User: How does this antibody Fv sit on its target, a bacterial HIRAN domain-containing protein?

Target: MYEPSRVLLSFHIAGFQYADGALVLGDLKAGDKLTLCAERDNPHDPEAVAIYYGKTKLGYVPGNEVGPLSLMMYYGHEDVFEARVQQVAPERSPWHQVRVGLYVVDAR

Starting design: VH: EVQLVQSGAEVKKPGSSVKVSCKASGYTITKLGTHWVRQAPGQGLEWIGEINLGWDYINYNQKFKDRATLTVDKSTSTAYMELSSLRSEDTAVYYCARGSPYVLYPISLDIWGQGTLVTVSS VL: DIQMTQSPSSVSASVGDRVTITCKASQGISNDLAWYQQKPGKSPKLLIYAASYLASGVPSRFSDSGSGTDFTLTISSLQPEDFATYFCQQTYDDVLTFGGGTKVEIK

Predicted complex (target, then binder):
Amino acid sequence: MYEPSRVLLSFHIAGFQYADGALVLGDLKAGDKLTLCAERDNPHDPEAVAIYYGKTKLGYVPGNEVGPLSLMMYYGHEDVFEARVQQVAPERSPWHQVRVGLYVVDAR
Amino acid sequence: EVQLVQSGAEVKKPGSSVKVSCKASGYTITKLGTHWVRQAPGQGLEWIGEINLGWDYINYNQKFKDRATLTVDKSTSTAYMELSSLRSEDTAVYYCARGSPYVLYPISLDIWGQGTLVTVSS
Amino acid sequence: DIQMTQSPSSVSASVGDRVTITCKASQGISNDLAWYQQKPGKSPKLLIYAASYLASGVPSRFSDSGSGTDFTLTISSLQPEDFATYFCQQTYDDVLTFGGGTKVEIK
Repeated sequence: MYEPSRVLLSFHIAGFQYADGALVLGDLKAGDKLTLCAERDNPHDPEAVAIYYGKTKLGYVPGNEVGPLSLMMYYGHEDVFEARVQQVAPERSPWHQVRVGLYVVDAR
Repeated sequence: EVQLVQSGAEVKKPGSSVKVSCKASGYTITKLGTHWVRQAPGQGLEWIGEINLGWDYINYNQKFKDRATLTVDKSTSTAYMELSSLRSEDTAVYYCARGSPYVLYPISLDIWGQGTLVTVSS
Repeated sequence: DIQMTQSPSSVSASVGDRVTITCKASQGISNDLAWYQQKPGKSPKLLIYAASYLASGVPSRFSDSGSGTDFTLTISSLQPEDFATYFCQQTYDDVLTFGGGTKVEIK
């Protein structure tokens, strides 16, 4: 388990059921690093932040959580955060199968 | 236009079964979950379960697990809820509802059928 | 299962009144909460999803506040069409549960 000094957000991946996460669900484990990608050109929500495992899109940061993160990424501050798999629960509903922690990486 | 249209009211005897239909139009039934909720007269809402064949997934409230069966016929865009071993306390309005398509947000039940009254009496 | 405790069970109010309804979860549910309005003889109608957002066509006099375990639905100025029963629902767990309902009645 990855245990940084401070977790900023913890959430289930939004829209997991609509993306490609089923292809990699068996490979995901707690502590795995995930990549965040701002989708400035998303026609439904320009603040949307997509979540990737390697090249595989897993879904999004939930819309009710994403605003501050999207703003910081807009101004180039994404390097103060890291996203990691917090929990994988294949037996749950698709929208509850993968929980992500967003952590502060550098206290300095 | 998105709609869920349910089958008509039914009167059943104790010990029998009922199968309620829910026809979806205006969206692809396999892309979103179909939920079933019941409401006894003068009572609150009770979730029975959900089915989403696009995700090969069915989940039941434990209370109904041994008696309820959820199915979907994608060729007719129709969901079904079957409840067996009926008792008088199963008298209720049974609703189908769609799990919301709001990709960035937690699920909610955004479209509901008109309800089907099932009366269980001798 | 997550229990949703809704209060009050009924409220008697006049047109123009501010009405608040509370909903408490037996454990943290983040913002995974929805509110529904049900008029007599009708299906429930989604009012608020994700503990914050108005469903399409819902007037701005409806709002939600709270997160975690304690949530409040507010009707800022009650209108004649708002006399109905209101339910909260958590969607955090795989087994979905509703509050017991709050009936808003004309005084």

Model: The heavy chain (HC) lays CDR-H3 across target Y60, with backbone hydrogen bonds to G15 and G63. CDR-H2 and the light chain's (LC) CDR-L3 hold the target loop from R92 to H96. Numbering is sequential along each chain, and residues without HC or LC are the target's. All structures and binding changes are computed, not measured in the lab.

User: Is the HC V103I, HC I107A, LC Y92D variant a poorer binder than the template, the best design so far?

Model: Yes, it is predicted to be poorer. In the template, HC V103 rests on Y18 and Y60, HC I107 meets W95, and LC Y92 hydrogen-bonds through its backbone to R92 and H96. The variant has no reliable pose, but alanine may cover too little of W95.

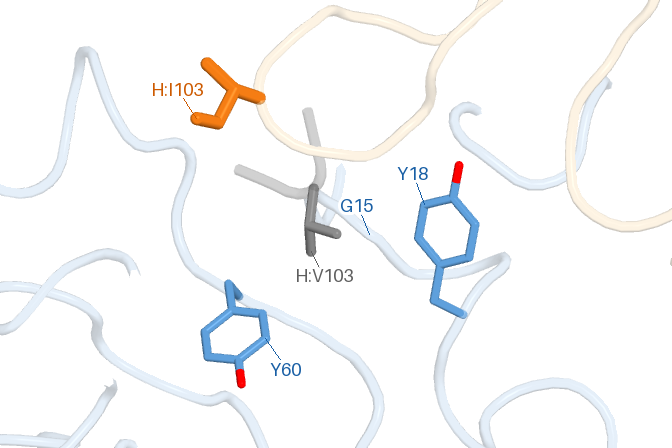
HC V103I overlaid on the template's pose, with the old side chain gray, the new orange, and target G15, Y18 and Y60 blue. Each close-up shows one of several predicted models, with close polar atoms joined by dashes; the text counts only contacts that most of the models share.

User: Evaluate the effect of HC I107W with LC Y53D on affinity.

Model: Predicted affinity decreases. HC I107 lies against W95 and LC Y53 against N64. The new contacts are uncertain: tryptophan may crowd W95, while aspartate offers N64 less surface.

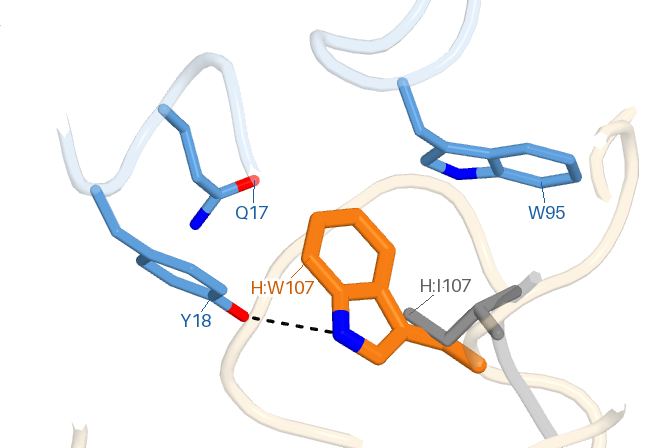
HC I107W with target Q17, Y18 and W95.

User: Tell me whether HC V103Y with LC D94Y affects binding.

Model: It seems to: modelled binding weakens. LC D94 forms a salt bridge with R92 and hydrogen-bonds to S93 and H96. No dependable pose emerges, but tyrosine lacks that charge, and HC Y103 may fit poorly near Y18 and Y60.

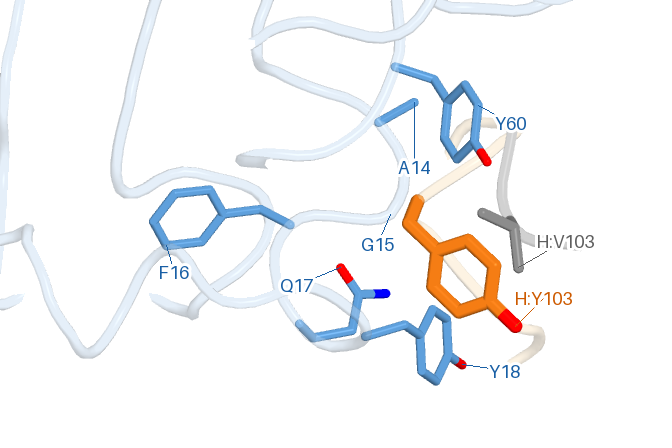
HC V103Y overlaid on the template's pose, with target G15, Y18 and Y60.

User: How do HC G99D and HC V103K change affinity?

Model: They are predicted to lower it. HC G99 has no consistent target contact, and lysine puts a charge where valine meets Y18 and Y60. The variant's placement is unresolved, so contacts cannot explain the loss.

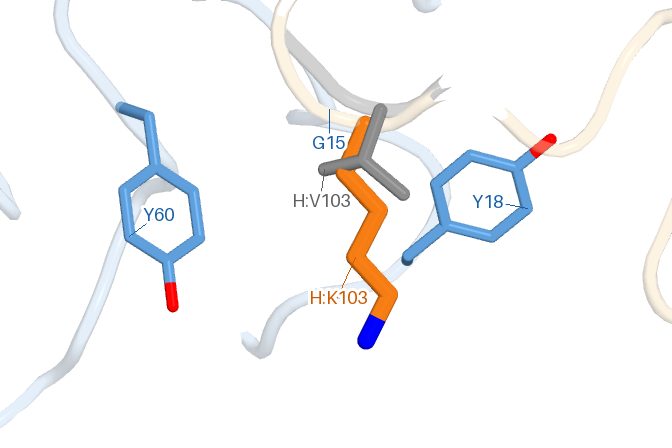
HC V103K with target G15, Y18 and Y60.

User: Is the HC L32F, LC V95P variant poorer than the template?

Model: Yes, a poorer binder by prediction. HC L32 touches Y18, while LC V95 makes no lasting contact. A bulkier ring or a proline-constrained CDR-L3 could be responsible, though the pose is too uncertain to tell.

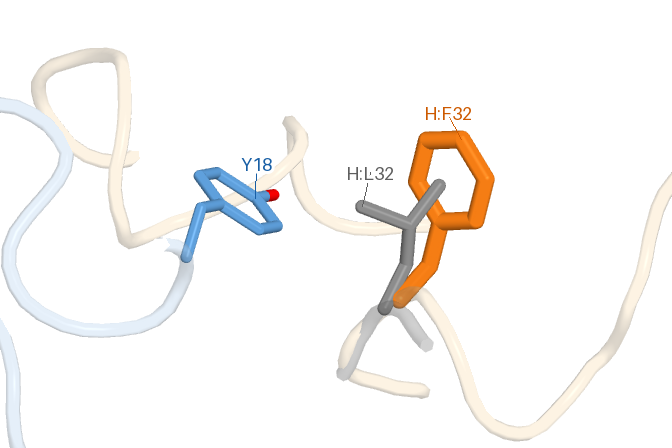
HC L32F overlaid on the template's pose, with target Y18.

User: Evaluate HC L104V with LC N31D.

Model: Computed affinity decreases. HC L104 nestles against D45, Y60 and G63, while LC N31 grazes N64 and E65. The new arrangement is unclear, but valine may fall short, and aspartate may repel E65.

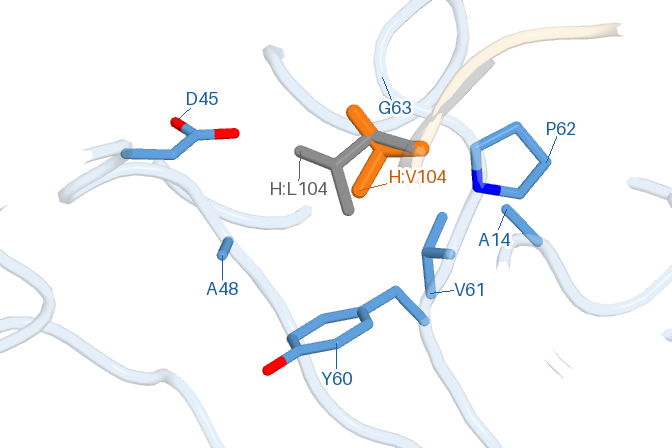
HC L104V with target D45, Y60 and G63.

User: Do HC P101Y and HC Y105S affect binding?

Model: They seem to: predicted binding weakens. HC P101 brushes Y18, and HC Y105 covers G63. Without a trustworthy pose, lost loop rigidity and lost aromatic cover are only possible causes.

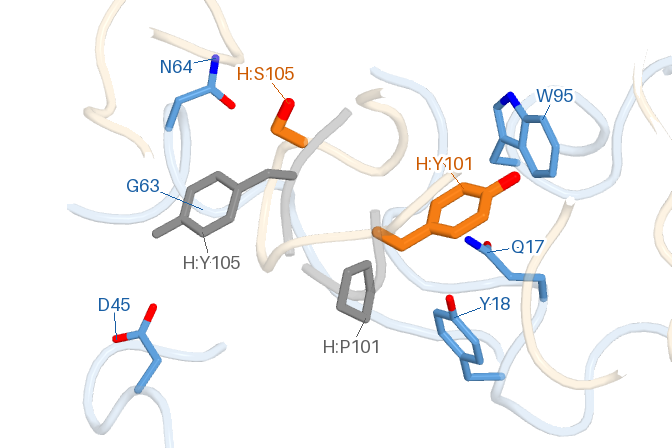
HC Y105S and HC P101Y overlaid on the template's pose, with target Y18, G63 and N64.

User: How do HC W55S, HC P101G and HC L104D change affinity?

Model: They are expected to lower it. HC W55 spans F16, Q17 and P94, more than serine could cover. The variant cannot be placed confidently, but glycine may also loosen CDR-H3, and HC D104 may repel D45.

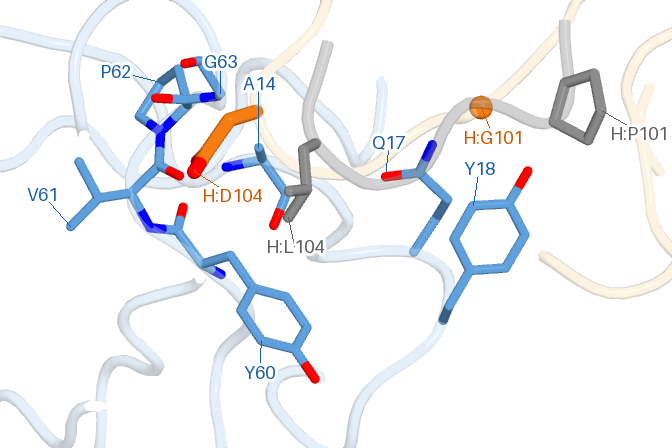
HC L104D and HC P101G overlaid on the template's pose, with target Y18, Y60 and G63.

User: Is the HC V103Y, HC L104I variant a poorer binder?

Model: Yes, it is modelled as poorer. Both original residues touch Y60, and their backbones bond to G15 and G63 respectively. Added bulk and altered branching might disturb that fit, although the new contacts are unknown.

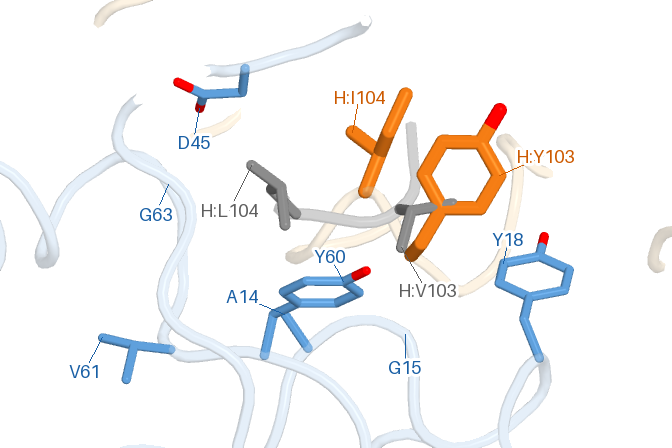
HC L104I and HC V103Y overlaid on the template's pose, with target G15, Y60 and G63.

User: Evaluate HC L32F with HC V103K.

Model: Predicted affinity decreases. HC L32 and HC V103 both lean on Y18, so replacing them together may unsettle the packing around that ring. There is no firm pose to confirm this.

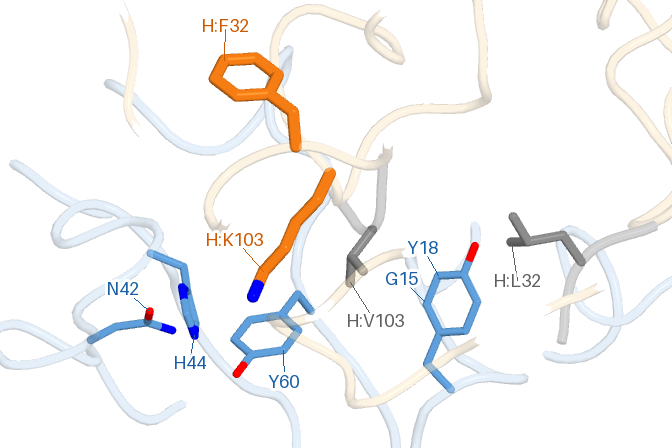
HC V103K and HC L32F with target G15, Y18 and Y60.

User: Tell me whether HC L32F with HC L104T affects binding.

Model: It seems to: computed binding weakens. The leucines meeting Y18 and Y60 become a larger ring and a shorter, polar side chain. Either could fit worse, and the variant's position remains doubtful.

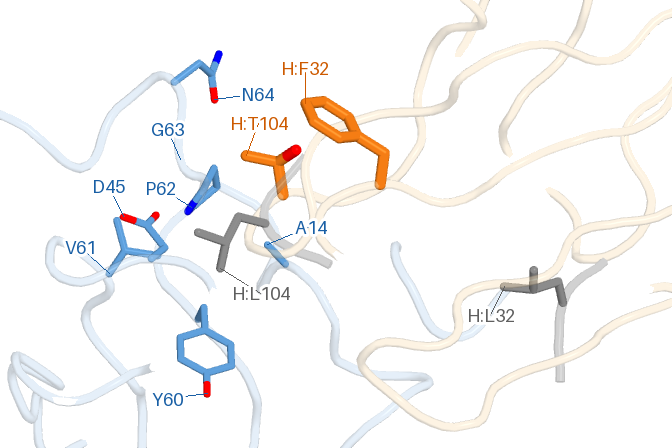
HC L104T and HC L32F with target D45, Y60 and G63.

User: How do HC W55R, HC P101W and HC I107L change affinity?

Model: They are predicted to lower it. This trial removes the broad ring on F16, Q17 and P94, adds bulk near Y18 and reshapes the side chain on W95. With no settled pose, the cause stays open.

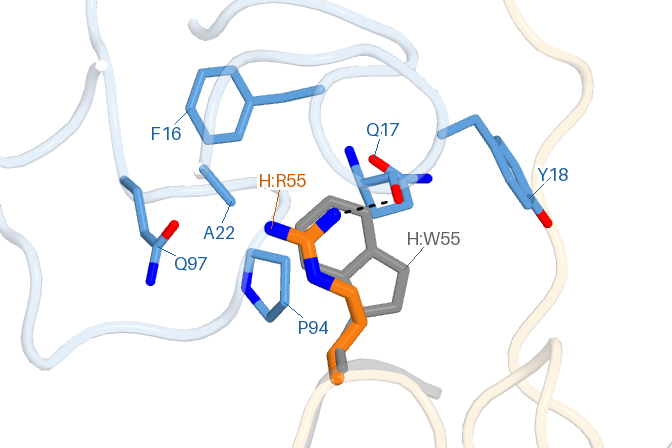
HC W55R with target F16, Q17 and P94.

User: Is the HC I107P, LC N31Y variant poorer than the template?

Model: No, it is predicted to bind better and becomes the template. HC P107 keeps the W95 contact, and LC Y31 rests on N64, which asparagine only grazed. Proline may steady CDR-H3 while tyrosine adds surface. Together they apparently outweigh losing the HC E50 contact with W95 and the hydrogen bonds from HC Y57 to S93 and LC Y92 to R92.

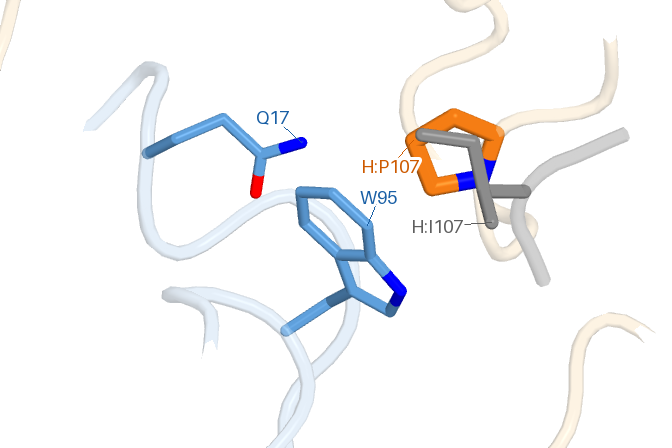
HC I107P with target Q17 and W95.

User: Evaluate HC L104T with HC P107I.

Model: Modelled affinity decreases. HC T104 keeps Y60 and the backbone bond to G63, but loses leucine's packing against D45 and G63. HC I107 still meets W95, and HC E50 regains it. Despite this and other gains, threonine's shorter reach or the loss of proline's rigidity may cost more.

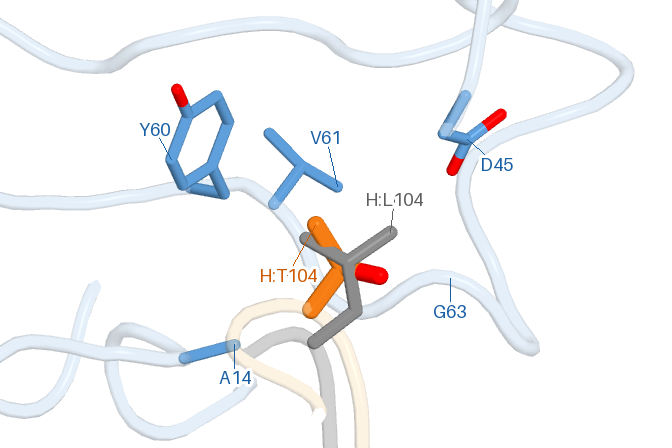
HC L104T with target D45, Y60 and G63.

User: Tell me whether HC G99D with HC V103K affects this template's binding.

Model: It seems to: predicted binding improves, and both edits join the template. HC K103 keeps Y60 and the G15 backbone bond but leaves Y18, while HC D99, like glycine, has no consistent contact. HC W55 gains Q97, HC L104 trades packing on G63 for A48, and the LC A50 backbone bonds to N64. HC Y105 loses N64, and LC D93 its salt bridge with R92. The same pair fared worse in the starting design, so its benefit seems to depend on HC P107, LC Y31 or both.

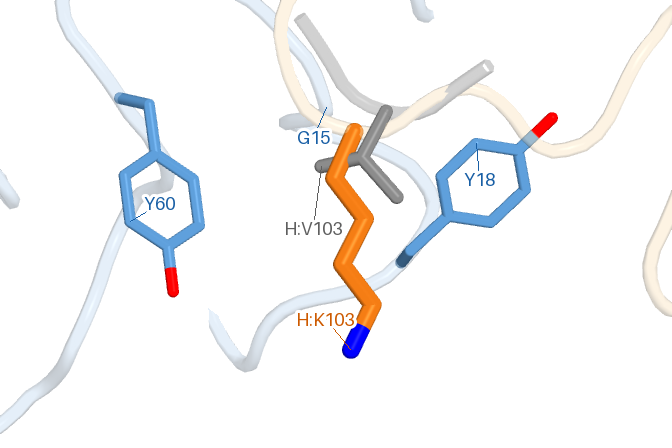
HC V103K with target G15, Y18 and Y60.

User: How do HC K103T and LC Y31S change affinity?

Model: They are expected to lower it. HC T103 keeps the G15 bond but touches Y18 instead of Y60. LC S31 only skims N64, which also loses its bond to LC A50. New hydrogen bonds from LC Y53 to N64 and LC T91 to H96 apparently cannot offset the shorter side chains.

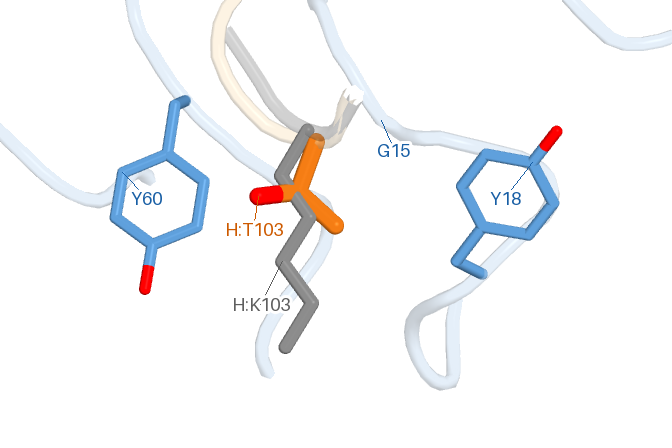
HC K103T with target G15, Y18 and Y60.

User: Is the HC Y102F, LC D32N, LC T91S variant poorer than the template?

Model: No, it is predicted to bind better, and all three edits are kept. Where threonine only brushed H96, LC S91 bonds to it through the backbone and lies against W95. HC F102 and LC N32 remain marginal contacts. LC Y31 gains packing and a hydrogen bond with E65, while LC D94 loses a hydrogen bond to S93. The smaller serine may let CDR-L3 settle closer, but no trial isolates it.

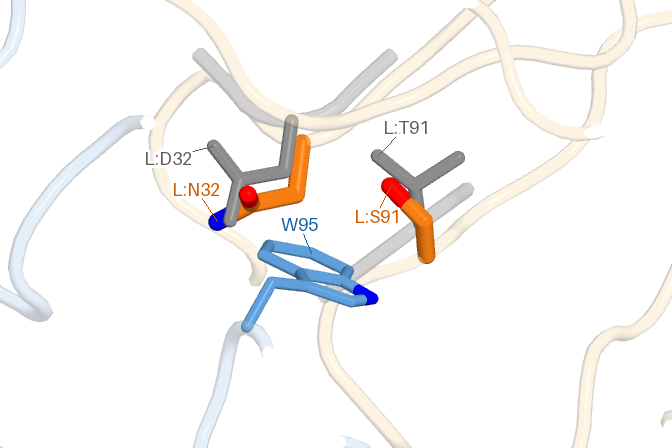
LC T91S and LC D32N with target W95.

User: Which design is best overall?

Model: This last one, predicted to bind far better than the start. It carries HC G99D, HC Y102F, HC V103K, HC I107P, LC N31Y, LC D32N and LC T91S.

Final design: VH: EVQLVQSGAEVKKPGSSVKVSCKASGYTITKLGTHWVRQAPGQGLEWIGEINLGWDYINYNQKFKDRATLTVDKSTSTAYMELSSLRSEDTAVYYCARDSPFKLYPPSLDIWGQGTLVTVSS VL: DIQMTQSPSSVSASVGDRVTITCKASQGISYNLAWYQQKPGKSPKLLIYAASYLASGVPSRFSDSGSGTDFTLTISSLQPEDFATYFCQQSYDDVLTFGGGTKVEIK

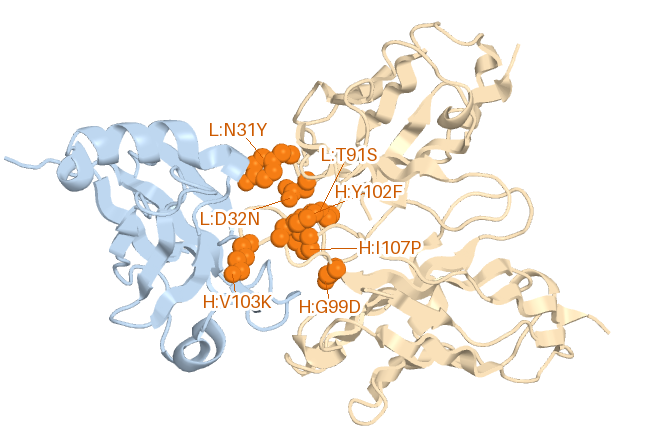
The final complex, with the target pale blue, the binder pale orange and side chains that differ from the start as orange spheres.

User: What does this target want from a binder?

Model: The predictions favor a CDR-H3 whose backbone bonds to G15 and G63, with long side chains, HC K103 and HC L104, against Y60. They favor aromatic rings around it: HC W55 over F16, Q17 and P94, HC Y57 along R92 to P94, and LC Y31 on N64 and E65. Compact HC P106, HC P107 and LC S91 suit W95, HC L32 covers Y18, and acidic LC D94 pairs with R92.

They disfavor variants that shorten or rebranch HC L104, enlarge HC L32, or remove the ring of HC W55 or the charge of LC D94. Because edits always come in groups, these preferences are inferences, and context matters: HC D99 with HC K103 is favored only once HC P107 and LC Y31 are present.